The starting design is a 119-residue nanobody set against the CRISPR-associated endonuclease Cas2 from Achromobacter.

Target sequence: MAHYFIAYDLTNASQERYQELEDLIESLGTSVHLQYSVFYLRSNMELKALRDTIGTKINKNEKLMVIDAKNCIGKGHGNDWDTLLAVWKRP

Starting nanobody: QVQLQESGGGLVQAGGSLRLSCAASGTTSNFYIMGWYRQAPGKQREWVAGIHRNGDIIYADFVKGRFTISRDNAKNTVFLQMNSLKPEDTAVYYCNRRGPGGRFGYDPWGKGTQVTVSS

Residues are numbered sequentially along each chain, not by an antibody scheme. All structures and shifts in binding described here come from computation, not experiment.

The nanobody's CDR1 and CDR2 lie by the target's acidic helix around Glu26, with CDR2 extending to Thr30, Ser31 and Arg90. CDR3 reaches the target's Tyr18, Glu22, His33, Tyr36 and Asp80, while framework residues Tyr37 and Trp47 rest against the target helix running from Asn79. Each round changes the template, the best design so far.

Round 1 tries R98Y, which is predicted to destabilize the complex. The binder's Arg98 forms a salt bridge with the target's Asp80 and a hydrogen bond to the His33 backbone. Tyrosine cannot supply that charge, but the variant has no reliable pose to confirm a cause.

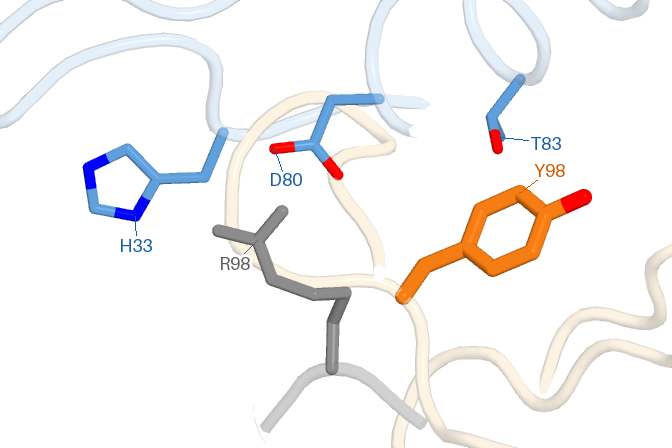
R98Y overlaid on the template's pose near His33, Asp80 and Thr83, with the old side chain gray, the new one orange and target residues blue. In every panel, a dashed line is a polar contact in that particular model; a bond that most other predictions lack is treated as absent in the text.

With R103W in round 2, predicted affinity is lower. Arg103 lies against the target's Tyr18 and Tyr36, pairs with Glu22, and hydrogen-bonds to Ser37 and the Tyr36 backbone. The variant cannot be placed with confidence; tryptophan probably fails to replace this mix of reach, charge and hydrogen bonding.

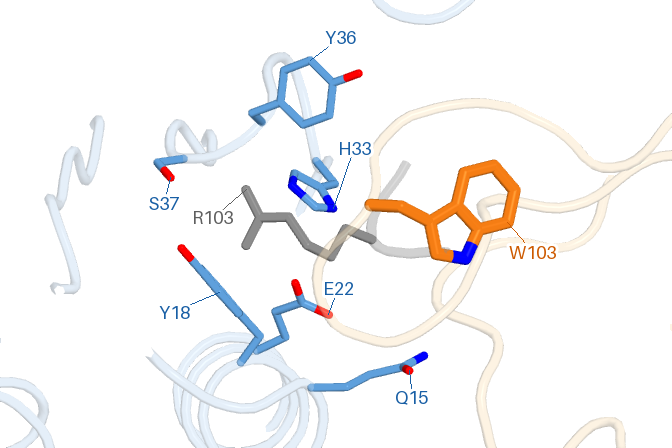
R103W among the target's Tyr18, Glu22, Tyr36 and Ser37.

Round 3, H52P+R53S+P100T+G102M, comes out behind in the prediction. His52 hydrogen-bonds to the target's Glu26 and Ser31 backbone, and Arg53 to the Asp23 backbone, whereas Pro100 and Gly102 contribute little contact. The new pose is uncertain, and no single change can be blamed.

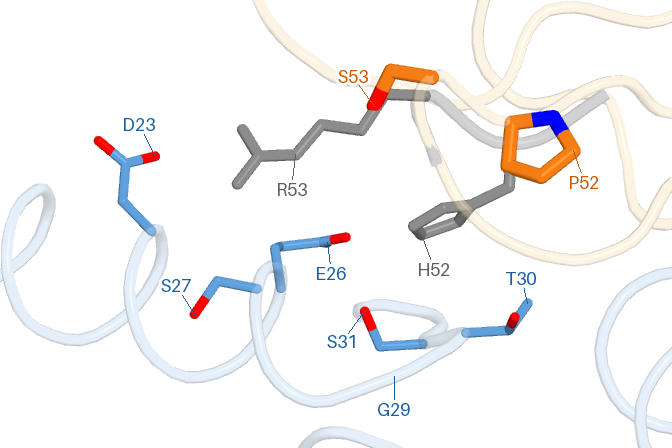
H52P and R53S overlaid on the template's pose near the target's Asp23, Glu26, Thr30 and Ser31.

In round 4, H52T+R53N+R103L+F104K is predicted to destabilize the complex. It replaces the same CDR2 pair and removes Arg103's salt bridge to the target's Glu22; Phe104 has no steady contact to lose. With no dependable pose, the loss of several polar partners is only a plausible explanation.

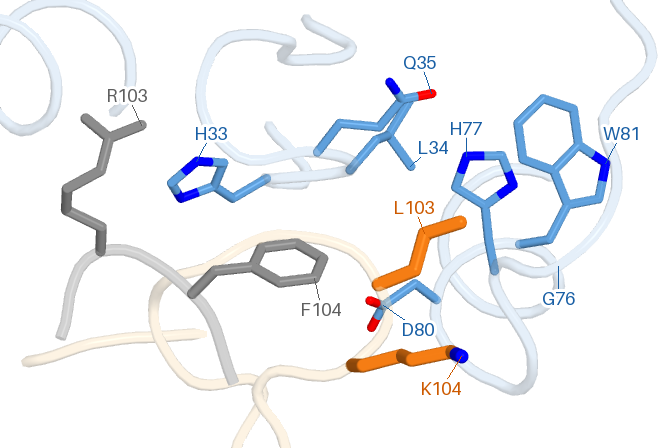
R103L and F104K overlaid on the template's pose near the target's His33, Gln35, His77 and Asp80.

Round 5 brings R98M+Y106I, and predicted affinity is lower. Both original side chains engage the target's Asp80, one by salt bridge and one by hydrogen bond. Their nonpolar replacements can do neither, though the unresolved pose leaves the cause open.

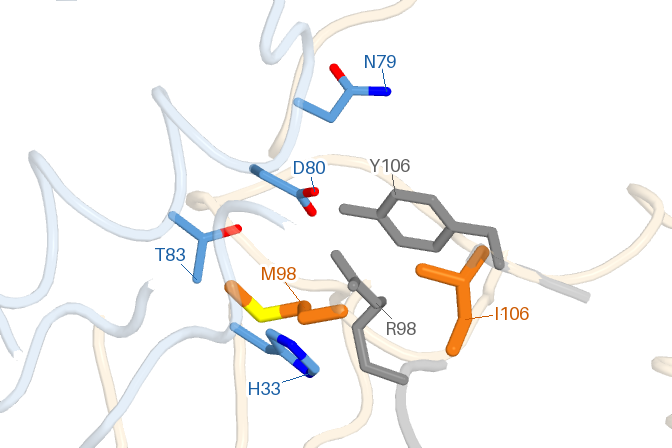
R98M and Y106I overlaid on the template's pose near the target's His33, Asn79 and Asp80.

Y32R+G102L+F104L+Y106F, in round 6, falls behind in the prediction. Tyr32 rests against the target's Glu26, Gly102 and Phe104 make no lasting contact, and phenylalanine at 106 lacks the hydroxyl that reaches Asp80. No trustworthy pose emerges to separate these effects.

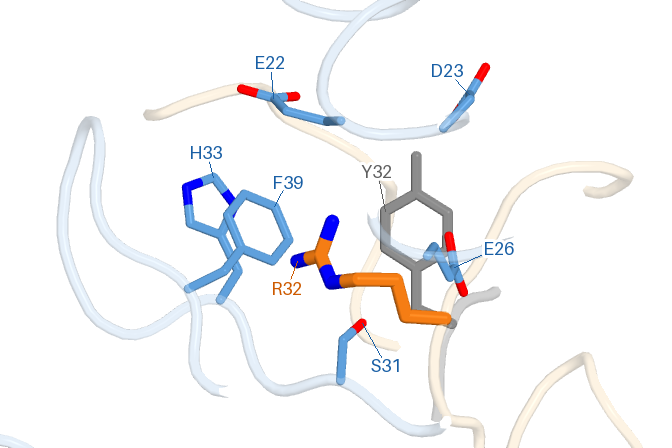
Y32R near the target's Glu22, Asp23 and Glu26.

For D56M+Y59H in round 7, predicted affinity is again lower. Asp56 hydrogen-bonds to the target's Thr30 and pairs with Arg90, while Tyr59 only grazes Ala86. Losing the carboxylate is the likelier cause, but the changes come together and the pose is uncertain.

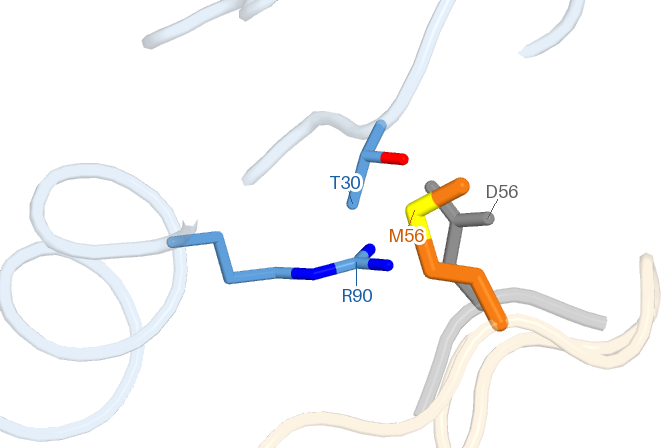
D56M overlaid on the template's pose beside the target's Thr30 and Arg90.

Round 8 tests Y32R alone, and it is predicted to stabilize the complex greatly. Where tyrosine merely leans on the target's Glu26, arginine forms salt bridges with both Glu22 and Glu26, suggesting that this acidic helix favors a positive partner. The binder's Pro100 also settles against Gln35 and Tyr36, although hydrogen bonds from His52 to Glu26 and from Arg98 to His33 disappear. Round 6's setback therefore seems to involve its other changes. Y32R enters the template.

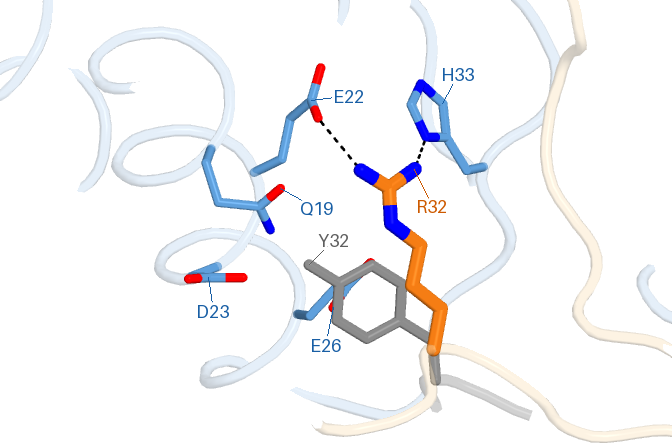
Y32R with the target's Glu22, Asp23 and Glu26.

In round 9, N54A+D56S+G99L+G101I comes out far behind in the prediction. Asn54 and Asp56 both hydrogen-bond to the target's Thr30, Asp56 pairs with Arg90, and the Gly101 backbone bonds to Tyr36. The variant has no reliable pose; stripping CDR2's polar groups and crowding two CDR3 glycine sites could each contribute.

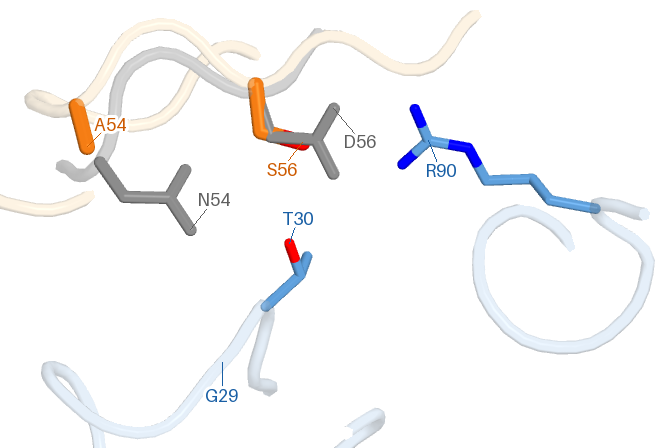
D56S and N54A overlaid on the template's pose near the target's Gly29, Thr30 and Arg90.

With I57L in round 10, predicted affinity is higher. Both side chains only brush the target's Arg90, so the contacts do not explain the gain. Leu57 is carried forward.

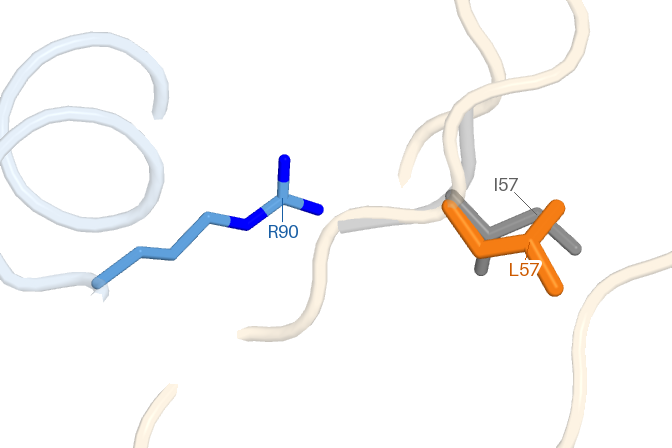
I57L beside the target's Arg90.

Round 11, R103F+F104Y, is predicted to destabilize the complex. Phe103 keeps contact with the target's Tyr18 but gives up the Glu22 salt bridge and the bond to the Tyr36 backbone. Tyr104 only skims Gln15, where Phe104 sits against both Gln15 and Tyr18. As in round 2, an aromatic ring appears to be a poor substitute for Arg103.

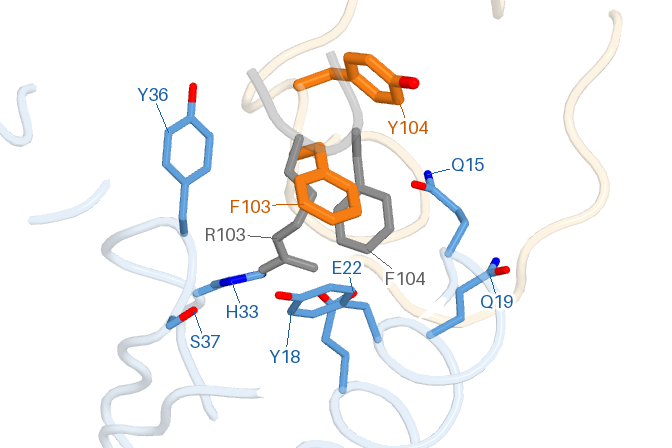
R103F and F104Y among the target's Gln15, Tyr18, Glu22 and Tyr36.

H52N, in round 12, leaves predicted affinity much lower. His52 fits against the target's Thr30 and Ser31 and hydrogen-bonds to both the backbone and side chain of Ser31. Asparagine is also polar, yet yields no credible pose, which suggests that the ring's shape and reach matter.

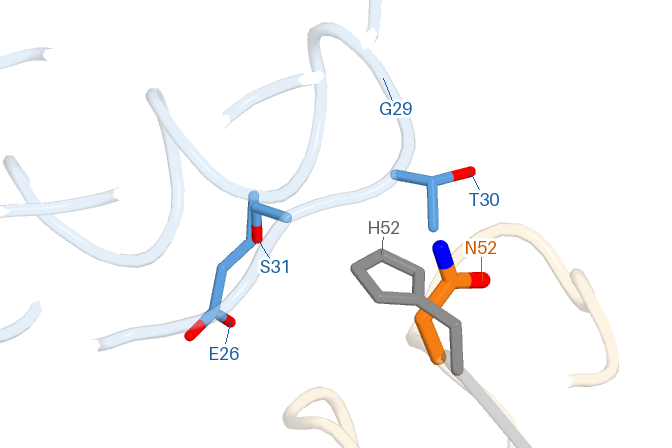
H52N near the target's Glu26, Thr30 and Ser31.

Round 13 makes R53G+I58T and comes out ahead in the prediction. Gly53 surrenders arginine's salt bridges to the target's Asp23 and Glu26, and Thr58 loosens contact with Ala86 and Val87; the binder's Arg32 also loses Glu22. In exchange, the binder's Asn54 gains hydrogen bonds to the backbones of Glu26 and Gly29. Glycine may let CDR2 sit closer, though neither change is isolated. Both join the template.

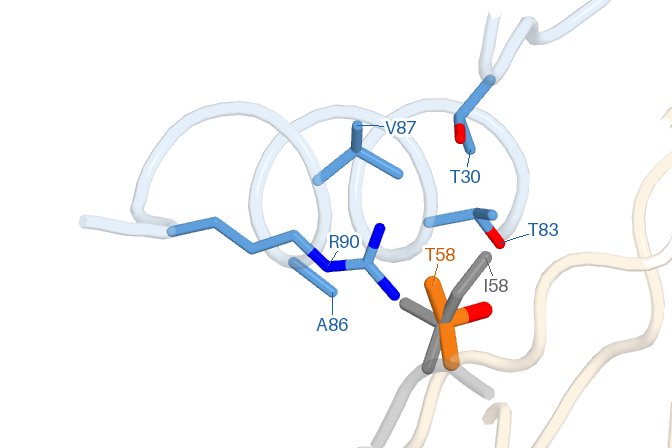
I58T near the target's Thr83, Ala86, Val87 and Arg90.

In round 14, R32G+L57D is predicted to destabilize the complex severely. Arg32's salt bridges, now to the target's Asp23 and Glu26, vanish, as does the backbone bond from the binder's Asn54 to Glu26. Asp57 keeps the backbone bond to Arg90 that Leu57 makes. Given round 8, losing the arginine is the likelier cause.

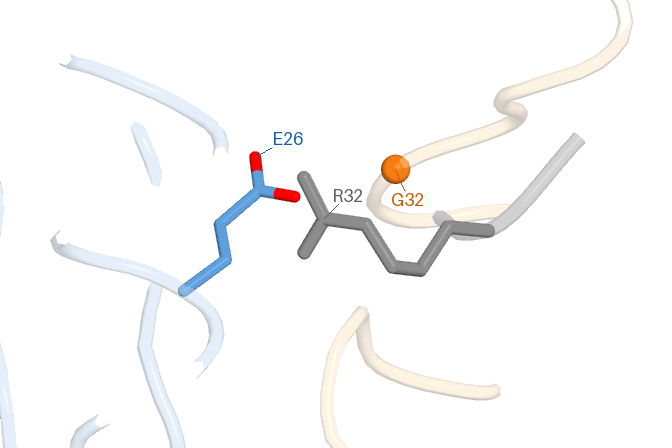
R32G beside the target's Glu26, with the old binder overlaid on the new pose.

For I33T+L57I+R98L+P100Y in round 15, predicted affinity is higher. Tyr100 covers the target's His33 through Tyr36, as proline does, and adds backbone hydrogen bonds with His33, one of them to its main chain; proline has no backbone NH to offer. Arg98, by now only grazing Asp80, becomes a leucine nestled against Thr83. Thr33 eases off Glu26, and the restored Ile57 retains the bond to Arg90.

Elsewhere, the binder's Tyr106 regains its bond to the target's Asp80, while Asn54 and Arg103 lose theirs to the Glu26 and Tyr36 backbones. Better strand pairing and nonpolar contact may explain the gain, but the credit cannot be divided. All four changes are kept.

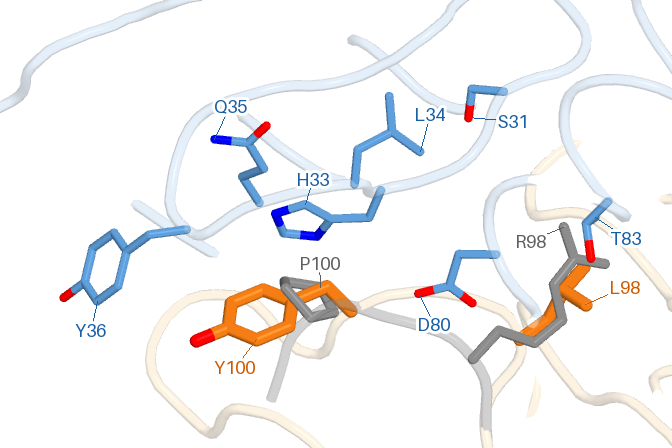
P100Y and R98L near the target's His33, Leu34, Gln35, Tyr36, Asp80 and Thr83.

Round 16 tries Y106D, and predicted affinity is essentially unchanged. The hydrogen bond to the target's Asp80 goes, and aspartate finds no steady partner. New bonds from the binder's Arg45 to Asn79, and from Arg103 to Tyr18 and Ser37, may compensate. The template keeps Tyr106.

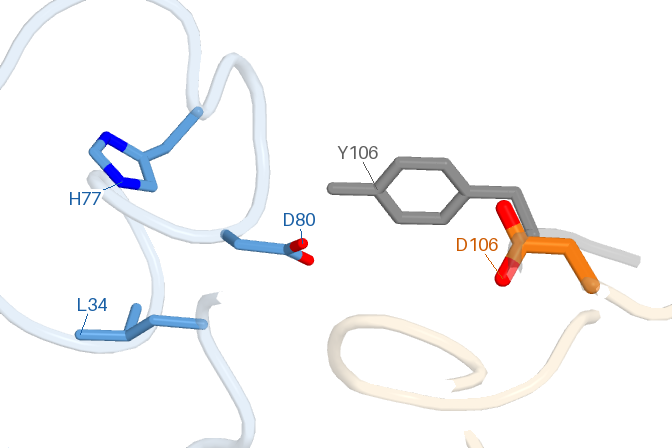
Y106D near the target's Leu34, His77 and Asp80.

G99K, in round 17, comes out behind in the prediction. Lysine gains a salt bridge to the target's Glu22, and the binder's Arg103 adds hydrogen bonds. However, Gly99's backbone bond to Asp80 is lost, along with Tyr106's bond to Asp80 and one of Tyr100's to His33. A side chain here seems to disturb the loop's fit, so Gly99 stays.

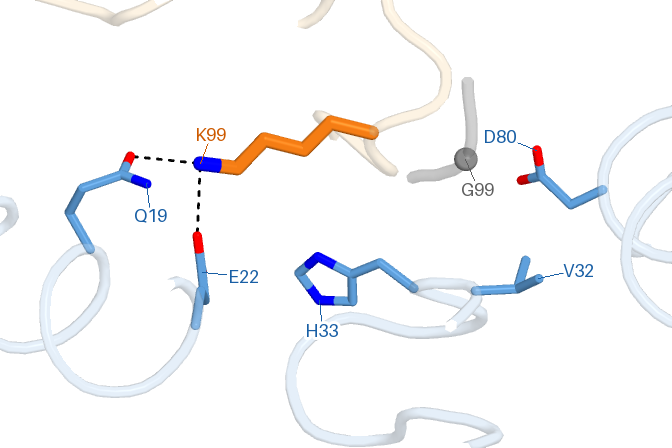
G99K among the target's Glu22, His33 and Asp80.

The best design is the template from round 15, carrying Y32R+I33T+R53G+I58T+R98L+P100Y. Its predicted affinity is far higher than that of the start, and its interface is modelled with confidence.

Final sequence: QVQLQESGGGLVQAGGSLRLSCAASGTTSNFRTMGWYRQAPGKQREWVAGIHGNGDITYADFVKGRFTISRDNAKNTVFLQMNSLKPEDTAVYYCNRLGYGGRFGYDPWGKGTQVTVSS

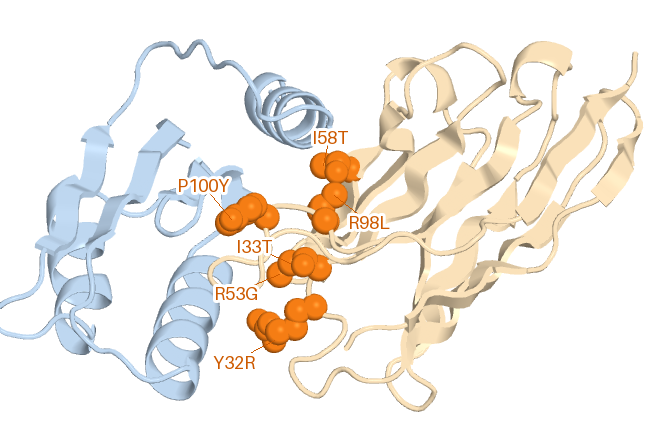
The whole final complex, with the target pale blue, the binder pale orange and side chains that differ from the start as orange spheres.

For this target, the predictions favor arginines at binder positions 32 and 103, facing the acidic helix at Glu26 and Glu22, with Arg103 also lying against Tyr18 and Tyr36. In CDR2 they favor His52 against the target's Thr30 and Ser31, with polar Asn54 and acidic Asp56 holding Thr30 and, for Asp56, Arg90. Glycine at 53 and threonine at 58 are supported only as a pair.

In CDR3, the favored arrangement has Gly99 by the target's Asp80, Tyr100 along His33 to Tyr36 and Leu98 against Thr83, the latter two supported only in combination. Framework Tyr37 and Trp47 provide aromatic contact with the helix from Asn79, though neither is varied, and Tyr106's hydrogen bond appears dispensable.

The predictions discourage removing Arg32, putting aromatics at 103, replacing His52, stripping the polar groups from 54 and 56, and adding a long side chain at 99. Salt bridges alone are a poor guide: the complex is predicted to improve when those at 53 are given up and to worsen when one is added at 99, in each case following the gain or loss of backbone hydrogen bonds.